# Side-chain substitutions in a minibinder against a phosphotransferase system IIA component

A loop methionine, flanked by leucine and glycine, marked the binding site on the target, the phosphotransferase system IIA component of Lactococcus garvieae. The binder was a helical protein of 82 residues. Structures and effects alike were derived by computation, not by experiment.

Target sequence: MFSKSHKNKMFKEDVTIYAPMDGEIIDLTQVPEEIFAKKLMGEGYAIEPEVRGTKATIYSPASGEITICQGHAVGLRRADGLELFLHIGIDTVSLNGEPFDISLKIGDFVQGGEKIGSVRWHKIQEANLPLTTTVLITNTSSALENLQVNYGSAKSGKAIGEAIAKKK

Starting binder sequence: QKRKSRERDLQDYISEEDREFYLKYAGSGVKALERRIKILKSAKKRAKKKSGDEEIIETLDNMIEIAKKRLKKAKAKEAAAQ

Predicted structure:
């Protein structure tokens, strides 16, 4: 007798975007990956993580259903159809998931600002790869109306702006 | 405040399949760079056919040339490590 409340929870709209970790929210064009910085993969924002020790908790950048989960990266689709993609570090696919502990499954629902896993920063630093972490709206051209980002210092899991979807 | 990328949205020239592949497997290894070049060349072909926007085409050309240089460097690195 629980189907109605679970279904409502999964369809609740949340246009807020969240900091995936502690750090400095920066403009997407400053990311040291040209494909991201030139917006081939969409509009978005990035964060230069504040490293305290060797490990950090990762938080969901938005509320939605998980569509991609690959060690360094998480994709999700919001209730309004926006698709967001969290990419931790640059070129970190080459580490074959080793620094990351994200146990989400495709089809899982997460709330924005929810803890979704952890990263060992030392493993990325030892490989001499940038820690710059990127959140992309991958269906920007077809679905994004407006993106408002509060740049600057941010605390993990906190609201840092809004992404408004186009009306359908 | 609000921003619409209408005529200059490079994303319009990347197929959904190519975007998903790059997002999941983006990297700086030889195979990743070879795939990046293929994706960028396909985007350039689409840009020429759909709009002919010379600024977009020039941007894609520059990205292709950078990726080709990175590919040569990556291949030399692999050969030296063998």
């Amino acid at each position: 007798m629980f189907s109605k409340s679970h279904k409502n929870k999964m369809f609740k709209e949340d246009v807020t975007i969240y900091a995936p970790m502690d750090g400095e929210i920066i403009d997407l064009t400053q990311v040291p990956e040209e494909i991201f910085a030139k917006k081939l993969m969409g509009e978005g924002y990035a964060i230069e993580p504040e490293v305290r020790g060797t490990k950090a908790t990762i938080y969901s950048p938005a509320s939605g259903e998980i569509t991609i989960c690959q060690g360094h990266a998480v994709g999700l689709r919001r209730a309004d159809g926006l698709e967001l993609f969290l990419h931790i570090g640059i070129d970190t696919v080459s580490l074959n998931g080793e620094p990351f502990d994200i146990s989400l499954k495709i089809g899982d629902f997460v709330q924005g600002g929810e803890k979704i896993g952890s990263v060992r920063w030392h493993k990325i630093q030892e490989a001499n790869l940038p820690l710059t972490t990127t959140v992309l709206i991958t269906n920007t051209s077809s679905a994004l109306e407006n993106l408002q980002v509060n740049y600057g210092s941010a605390k993990s899991g906190k609201a840092i702006g809004e992404a408004i979807a186009k009306k359908k | 405040q609000k921003r619409k990328s209408r005529e200059r949205d490079l994303q319009d020239y990347i197929s959904e399949e190519d975007r998903e592949f790059y997002l999941k497997y983006a990297g700086s290894g030889v195979k990743a760079l070879e795939r990046r070049i293929k994706i960028l060349k396909s985007a350039k072909k689409r840009a020429k056919k759909k709009s002919g926007d010379e600024e977009i085409i020039e941007t894609l050309d520059n990205m292709i040339e950078i990726a080709k240089k990175r590919l040569k460097k990556a291949k030399a690195k692999e050969a030296a490590a063998q």

All substitutions were in the binder. Each variant was built from and compared with the parent, the best design up to that point.

## K24->I/L40->Y

The K24->I/L40->Y form was predicted to perform worse than the parent. In helix 2, K24 had rested against target I68, whereas isoleucine made only a backbone hydrogen bond to target H72. In helix 3, tyrosine kept the contact with target I35 and added target L40, but binder R19 lost its hydrogen bond to the target T138 backbone and binder M63 left I35. The larger ring may have disturbed its neighbours, although neither substitution was tested alone.

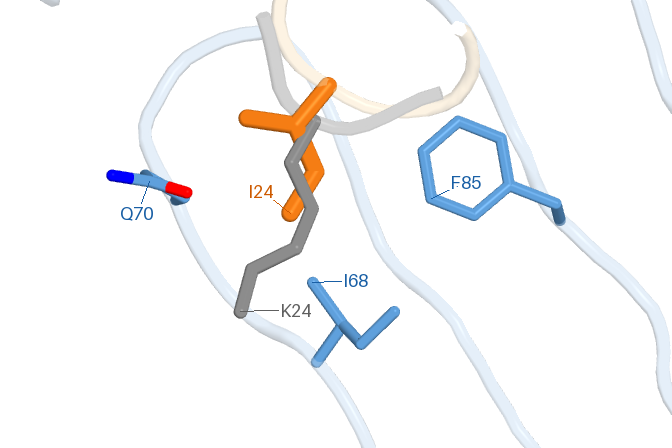
K24->I near target I68, Q70 and F85, with the old side chain gray, the new one orange and target residues blue. Each close-up shows one of several predicted models, with close polar atoms joined by dashes; the text follows the consensus of the predictions, so the two can differ.

## K2->R/K24->R

Predicted affinity was maintained following K2->R/K24->R. R24 preserved the packing on target I68 and added packing and a backbone hydrogen bond to Q70, with no evident net benefit. In the N-terminal loop, position 2 exchanged contact with target N146 for a marginal one with E145. Both substitutions conserved a long, positively charged side chain, and the parent was retained.

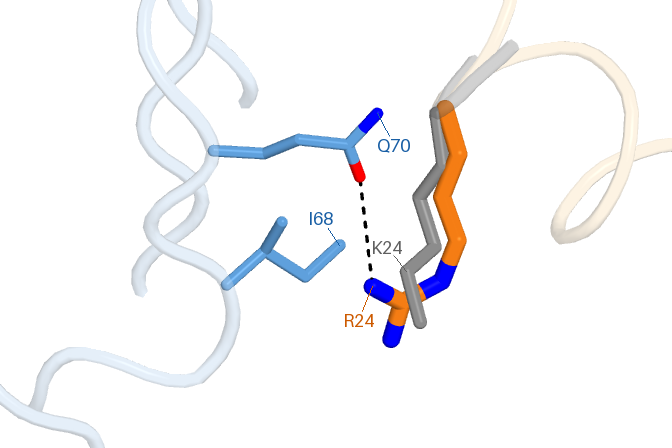
K24->R beside target I68 and Q70.

## S5->P/I66->T

Swapped into the parent, S5->P/I66->T did not appreciably alter modelled binding. S5 in helix 1 had only grazed target E43, and proline had no stable contact. Position 66 in helix 4 brushed target E34 as either isoleucine or threonine. Both positions appeared peripheral, and neither substitution was kept.

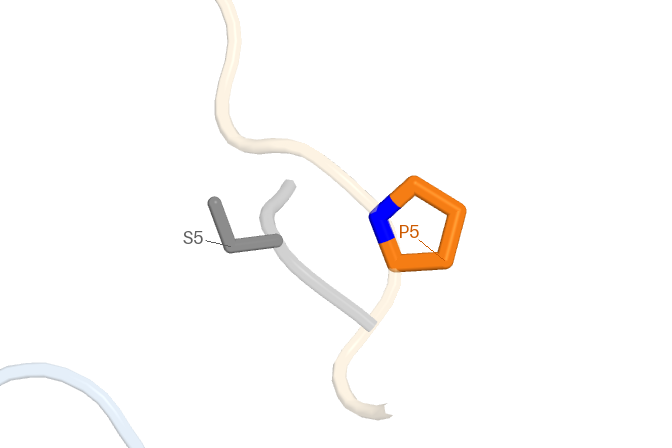
S5->P, with the old binder laid onto the new pose and no target residue close enough to draw.

## D9->E/Q11->N

The D9->E/Q11->N form was predicted to perform on a par with the parent. Q11 in helix 1 had hydrogen-bonded to the backbone of target M41, T138, T140 and S141. The shorter asparagine bonded to target L40 and S141 and lay against G42, suggesting that an amide could find alternative partners here. E9, replacing a marginal aspartate, approached the like charge of target E43. Elsewhere, binder L23 traded target T138 for F36. The parent stood.

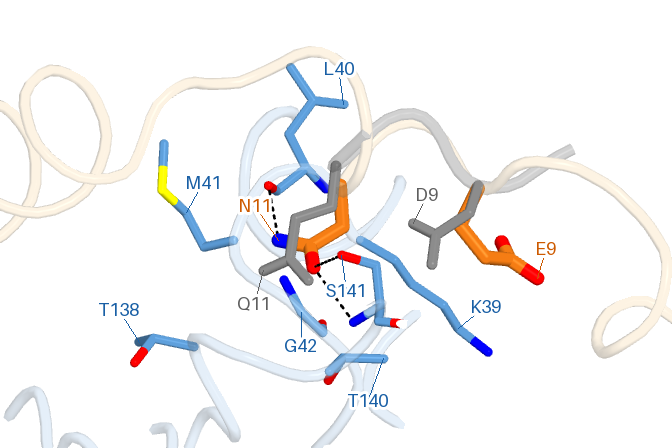
Q11->N and D9->E by target K39, L40, M41, G42, T138, T140 and S141.

## K24->M/S28->P

Predicted affinity increased following K24->M/S28->P, and this variant became the parent. Where lysine had packed only on target I68, methionine also reached Q70, A73 and F85. Its flexible, uncharged side chain probably suited this largely nonpolar surface. In the loop after helix 2, proline gave up the serine hydrogen bond to target D91 but lay against both D91 and S94, and may have stiffened the loop. Binder L23 also gained packing on target F36 and a backbone hydrogen bond to H72, while leaving T138. The credit could not be divided between the substitutions.

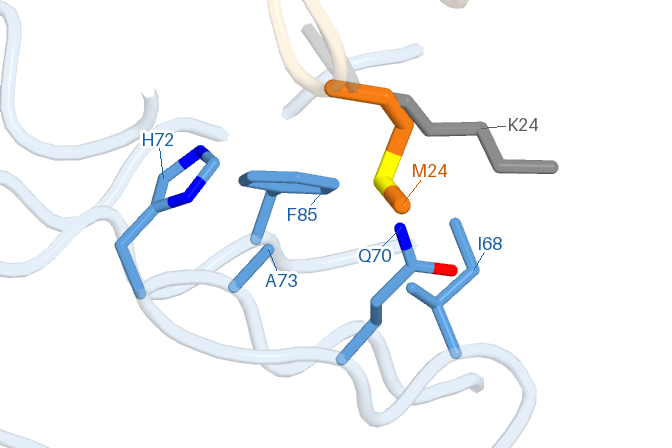
K24->M among target I68, Q70, H72, A73 and F85.

## R8->Y/M24->E

Introduced into the new parent, R8->Y/M24->E impaired predicted binding. Glutamate kept contact with target Q70 but lost I68, A73 and F85, consistent with a carboxylate being poorly suited to nonpolar neighbours. R8 in helix 1 had touched target S141 while lying near the like charge of K166. Tyrosine removed that potential repulsion but found no steady partner.

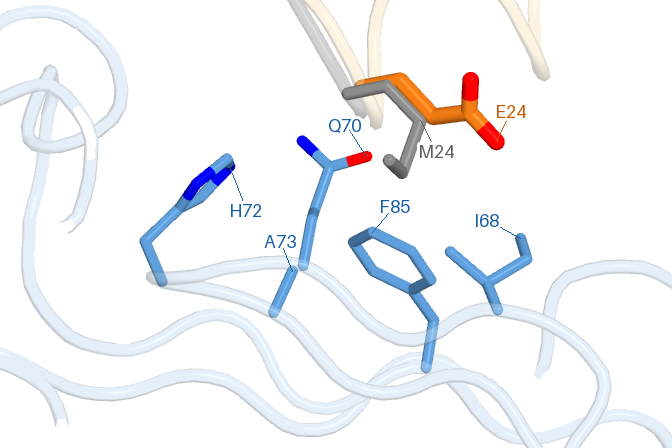
M24->E near target I68, Q70, H72, A73 and F85.

## K4->S/P28->A

Against the target, the K4->S/P28->A form was predicted to fare worse than the parent. Position 4, in the N-terminal loop, had no lasting contact before or after. Alanine only skimmed target D91 and no longer reached S94, so loss of the proline ring was the likelier cause.

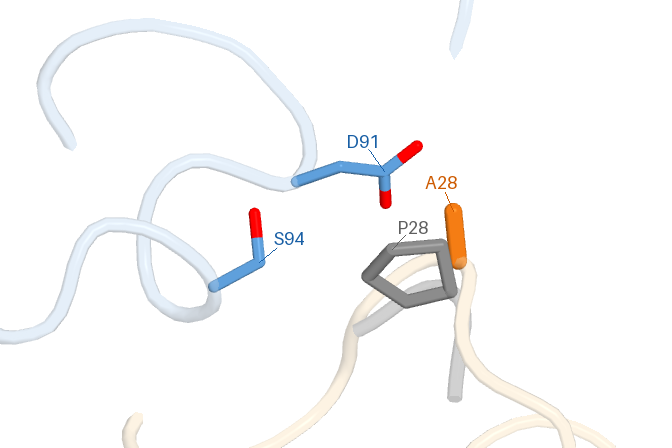
P28->A beside target D91 and S94.

## K4->R/Q11->P

Computed affinity decreased following K4->R/Q11->P. Position 4 again stayed clear of the target. Proline, which has no hydrogen-bond donor and tends to distort helices, lost all the bonds from Q11 to target M41, T138, T140 and S141. Binder M24 and P28 also lost target Q70 and D91, respectively, suggesting that the disturbance spread along the interface.

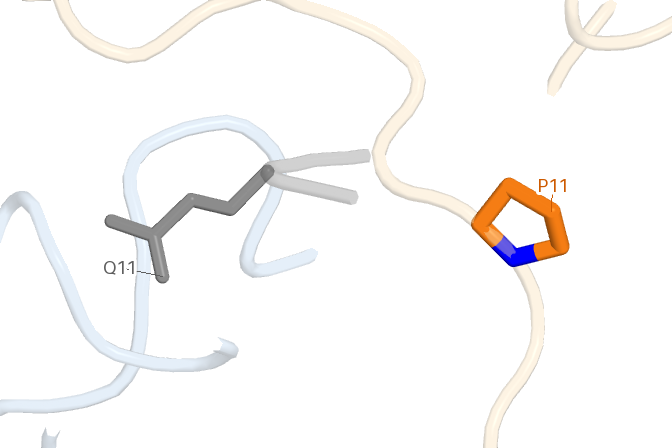
Q11->P, with the old binder laid onto the new pose and no target residue within drawing distance.

## D12->I/P28->L

Swapped into the parent, D12->I/P28->L severely impaired modelled binding. D12 in helix 1 had hydrogen-bonded to target S141, which the isoleucine side chain could not do. L28 still contacted target D91 but not S94, so a larger hydrophobic group did not reproduce the fit of proline. Either loss, or both, could have contributed.

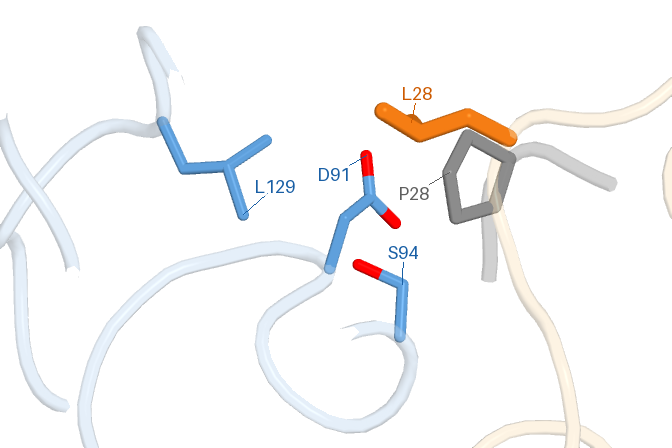
P28->L near target D91, S94 and L129.

## Q11->R/Y25->N

The Q11->R/Y25->N form was predicted to perform far worse than the parent. Arginine lay along target K39, L40 and G42 and bonded to S141, but the backbone hydrogen bonds of glutamine were gone, as was the bond from binder D12 to S141. It was probably too long for a niche that accommodated an amide. Y25 in helix 2 had only grazed target Q70 and V93, and asparagine still grazed V93, pointing to position 11 as the main cause.

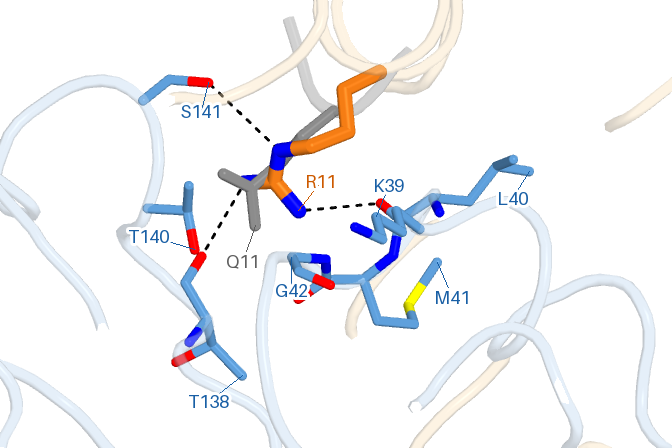
Q11->R by target K39, L40, M41, G42, T138, T140 and S141.

## Y22->K/L23->V

Predicted affinity fell sharply following Y22->K/L23->V, both in helix 2. Y22 had hydrogen-bonded to target E33 and covered I35, F36 and M41, of which lysine kept only M41. L23 had packed against target F36, M41 and F85, with a backbone hydrogen bond to H72, whereas the shorter valine reached only F85. Adding a charge and removing bulk together probably left this hydrophobic patch poorly covered.

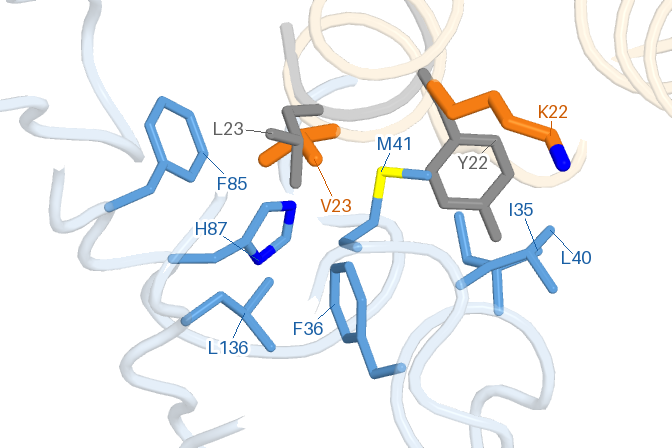
L23->V and Y22->K facing target I35, F36, L40, M41, F85, H87 and L136.

## K4->S/M24->T

Placed in the parent, K4->S/M24->T weakened predicted binding. Position 4 remained away from the target. T24 touched target F85 and made a backbone hydrogen bond to Q70, but no longer packed on I68, Q70 or A73. A short, branched side chain apparently could not span the surface that methionine had covered.

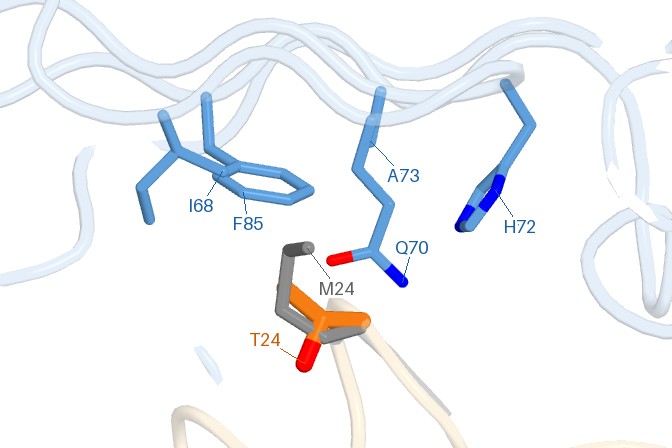
M24->T near target I68, Q70, H72, A73 and F85.

## K2->I/M24->A

The K2->I/M24->A form was predicted to perform less well than the parent. Alanine lost all the packing of methionine, leaving a backbone hydrogen bond to target Q70, and binder L23 lost target F36 and H72. I2 gained contact with target N146, where lysine had no steady partner in this parent, but that apparently did not offset the truncation at position 24.

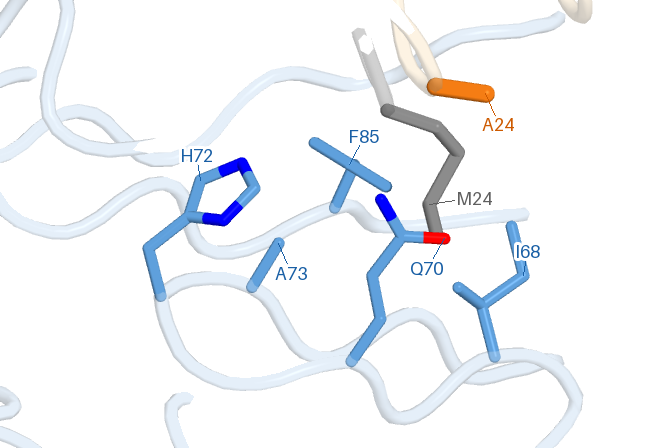
M24->A near target I68, Q70, H72, A73 and F85.

## I14->V/P28->S

Modelled affinity decreased following I14->V/P28->S. Position 14, in the loop between helices 1 and 2, contacted target L40 as either residue. The restored serine only brushed target D91, without its original hydrogen bond, and missed S94. This suggested that proline had contributed to the earlier gain, although the smaller valine could also have had a cost.

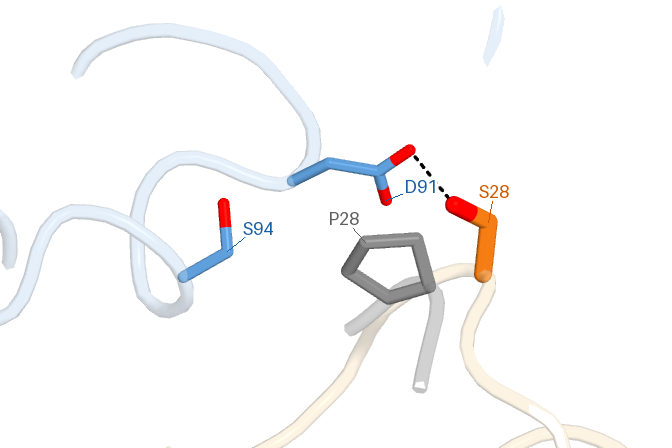
P28->S beside target D91 and S94.

## L10->Y/I14->M

Swapped into the parent, L10->Y/I14->M left predicted binding essentially unchanged. M14 extended from target L40 to I35 and M41, and binder Q11 gained a hydrogen bond to the target I137 backbone. However, Y10 in helix 1 kept target L40 but lost K38, binder P28 left target D91, and binder R36 lost its salt bridge to target E33. Gains and losses may have cancelled, and the parent was retained.

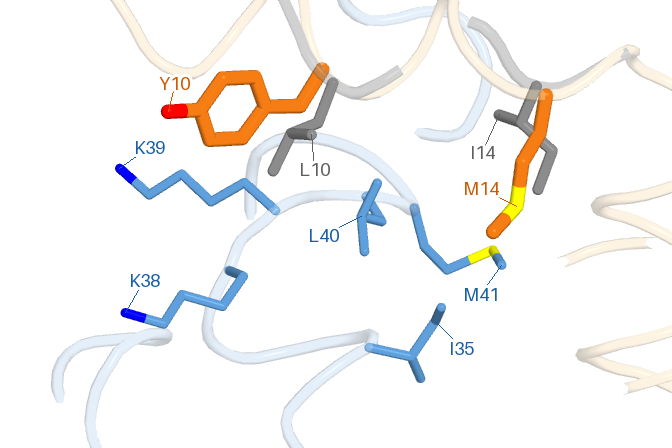
I14->M and L10->Y around target I35, K38, K39, L40 and M41.

## Y22->L/Y25->N

The Y22->L/Y25->N form was predicted to perform better than the parent and replaced it. Leucine kept the packing on target I35 and M41 but gave up F36 and the hydrogen bond to E33. N25, like the tyrosine, only skirted target Q70 and V93. Binder L23 regained target T138 while losing F36 and H72. These contacts did not readily explain the gain, although a compact nonpolar residue at position 22 may have let the helix sit better. The presence of Y25->N here further implicated Q11->R in the earlier sharp decline.

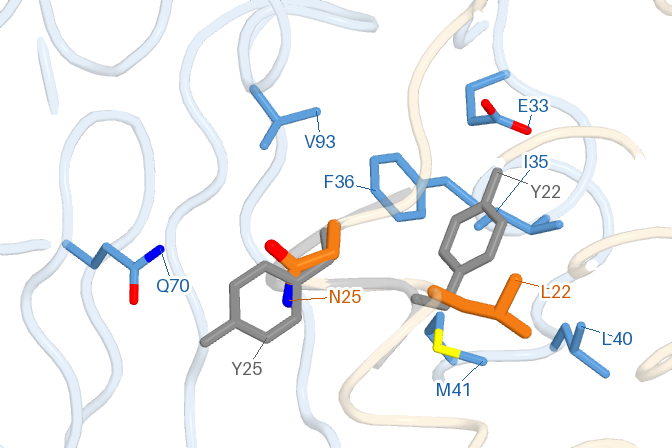
Y22->L and Y25->N near target E33, I35, F36, L40, M41, Q70 and V93.

## Final design and preferences of the target

The best design carried Y22->L/K24->M/Y25->N/S28->P. It was predicted to bind far better than the starting binder, and its interface was modelled with confidence.

Final binder sequence: QKRKSRERDLQDYISEEDREFLLMNAGPGVKALERRIKILKSAKKRAKKKSGDEEIIETLDNMIEIAKKRLKKAKAKEAAAQ

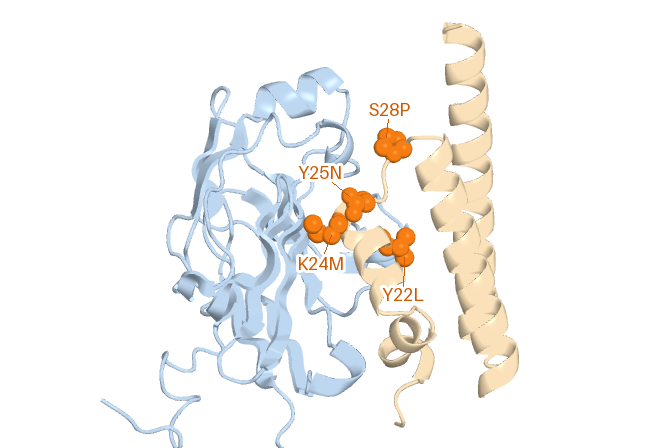
The final complex, with the target pale blue, the binder pale orange and side chains that differ from the start as orange spheres.

The predictions favored a nonpolar face on helix 2, with binder L22 against target I35 and M41, L23 against M41, F85 and T138, and a long, uncharged M24 across I68, Q70 and F85. Proline was preferred at position 28, against target D91 and S94. Helix 1 was best served by an amide at position 11, bonding to the target backbone, with D12 bonding to target S141. Around these, binder L10, I14 and M63 enclosed target L40, and binder R36 and R70 paired with target E33, with R70 also reaching D91, although these arginines were never varied.

Because substitutions were always paired, individual preferences remained inferences. The predictions disfavored variants with proline or arginine at position 11, isoleucine at 12, lysine at 22 combined with valine at 23, short or acidic residues at 24, or alanine, serine or leucine at 28. Positions 2, 4, 5 and 66 showed little sign of mattering. Overall, the modelled site favored close-fitting hydrophobic side chains around target M41 and F85, with hydrogen-bonding groups preserved near T138 to S141.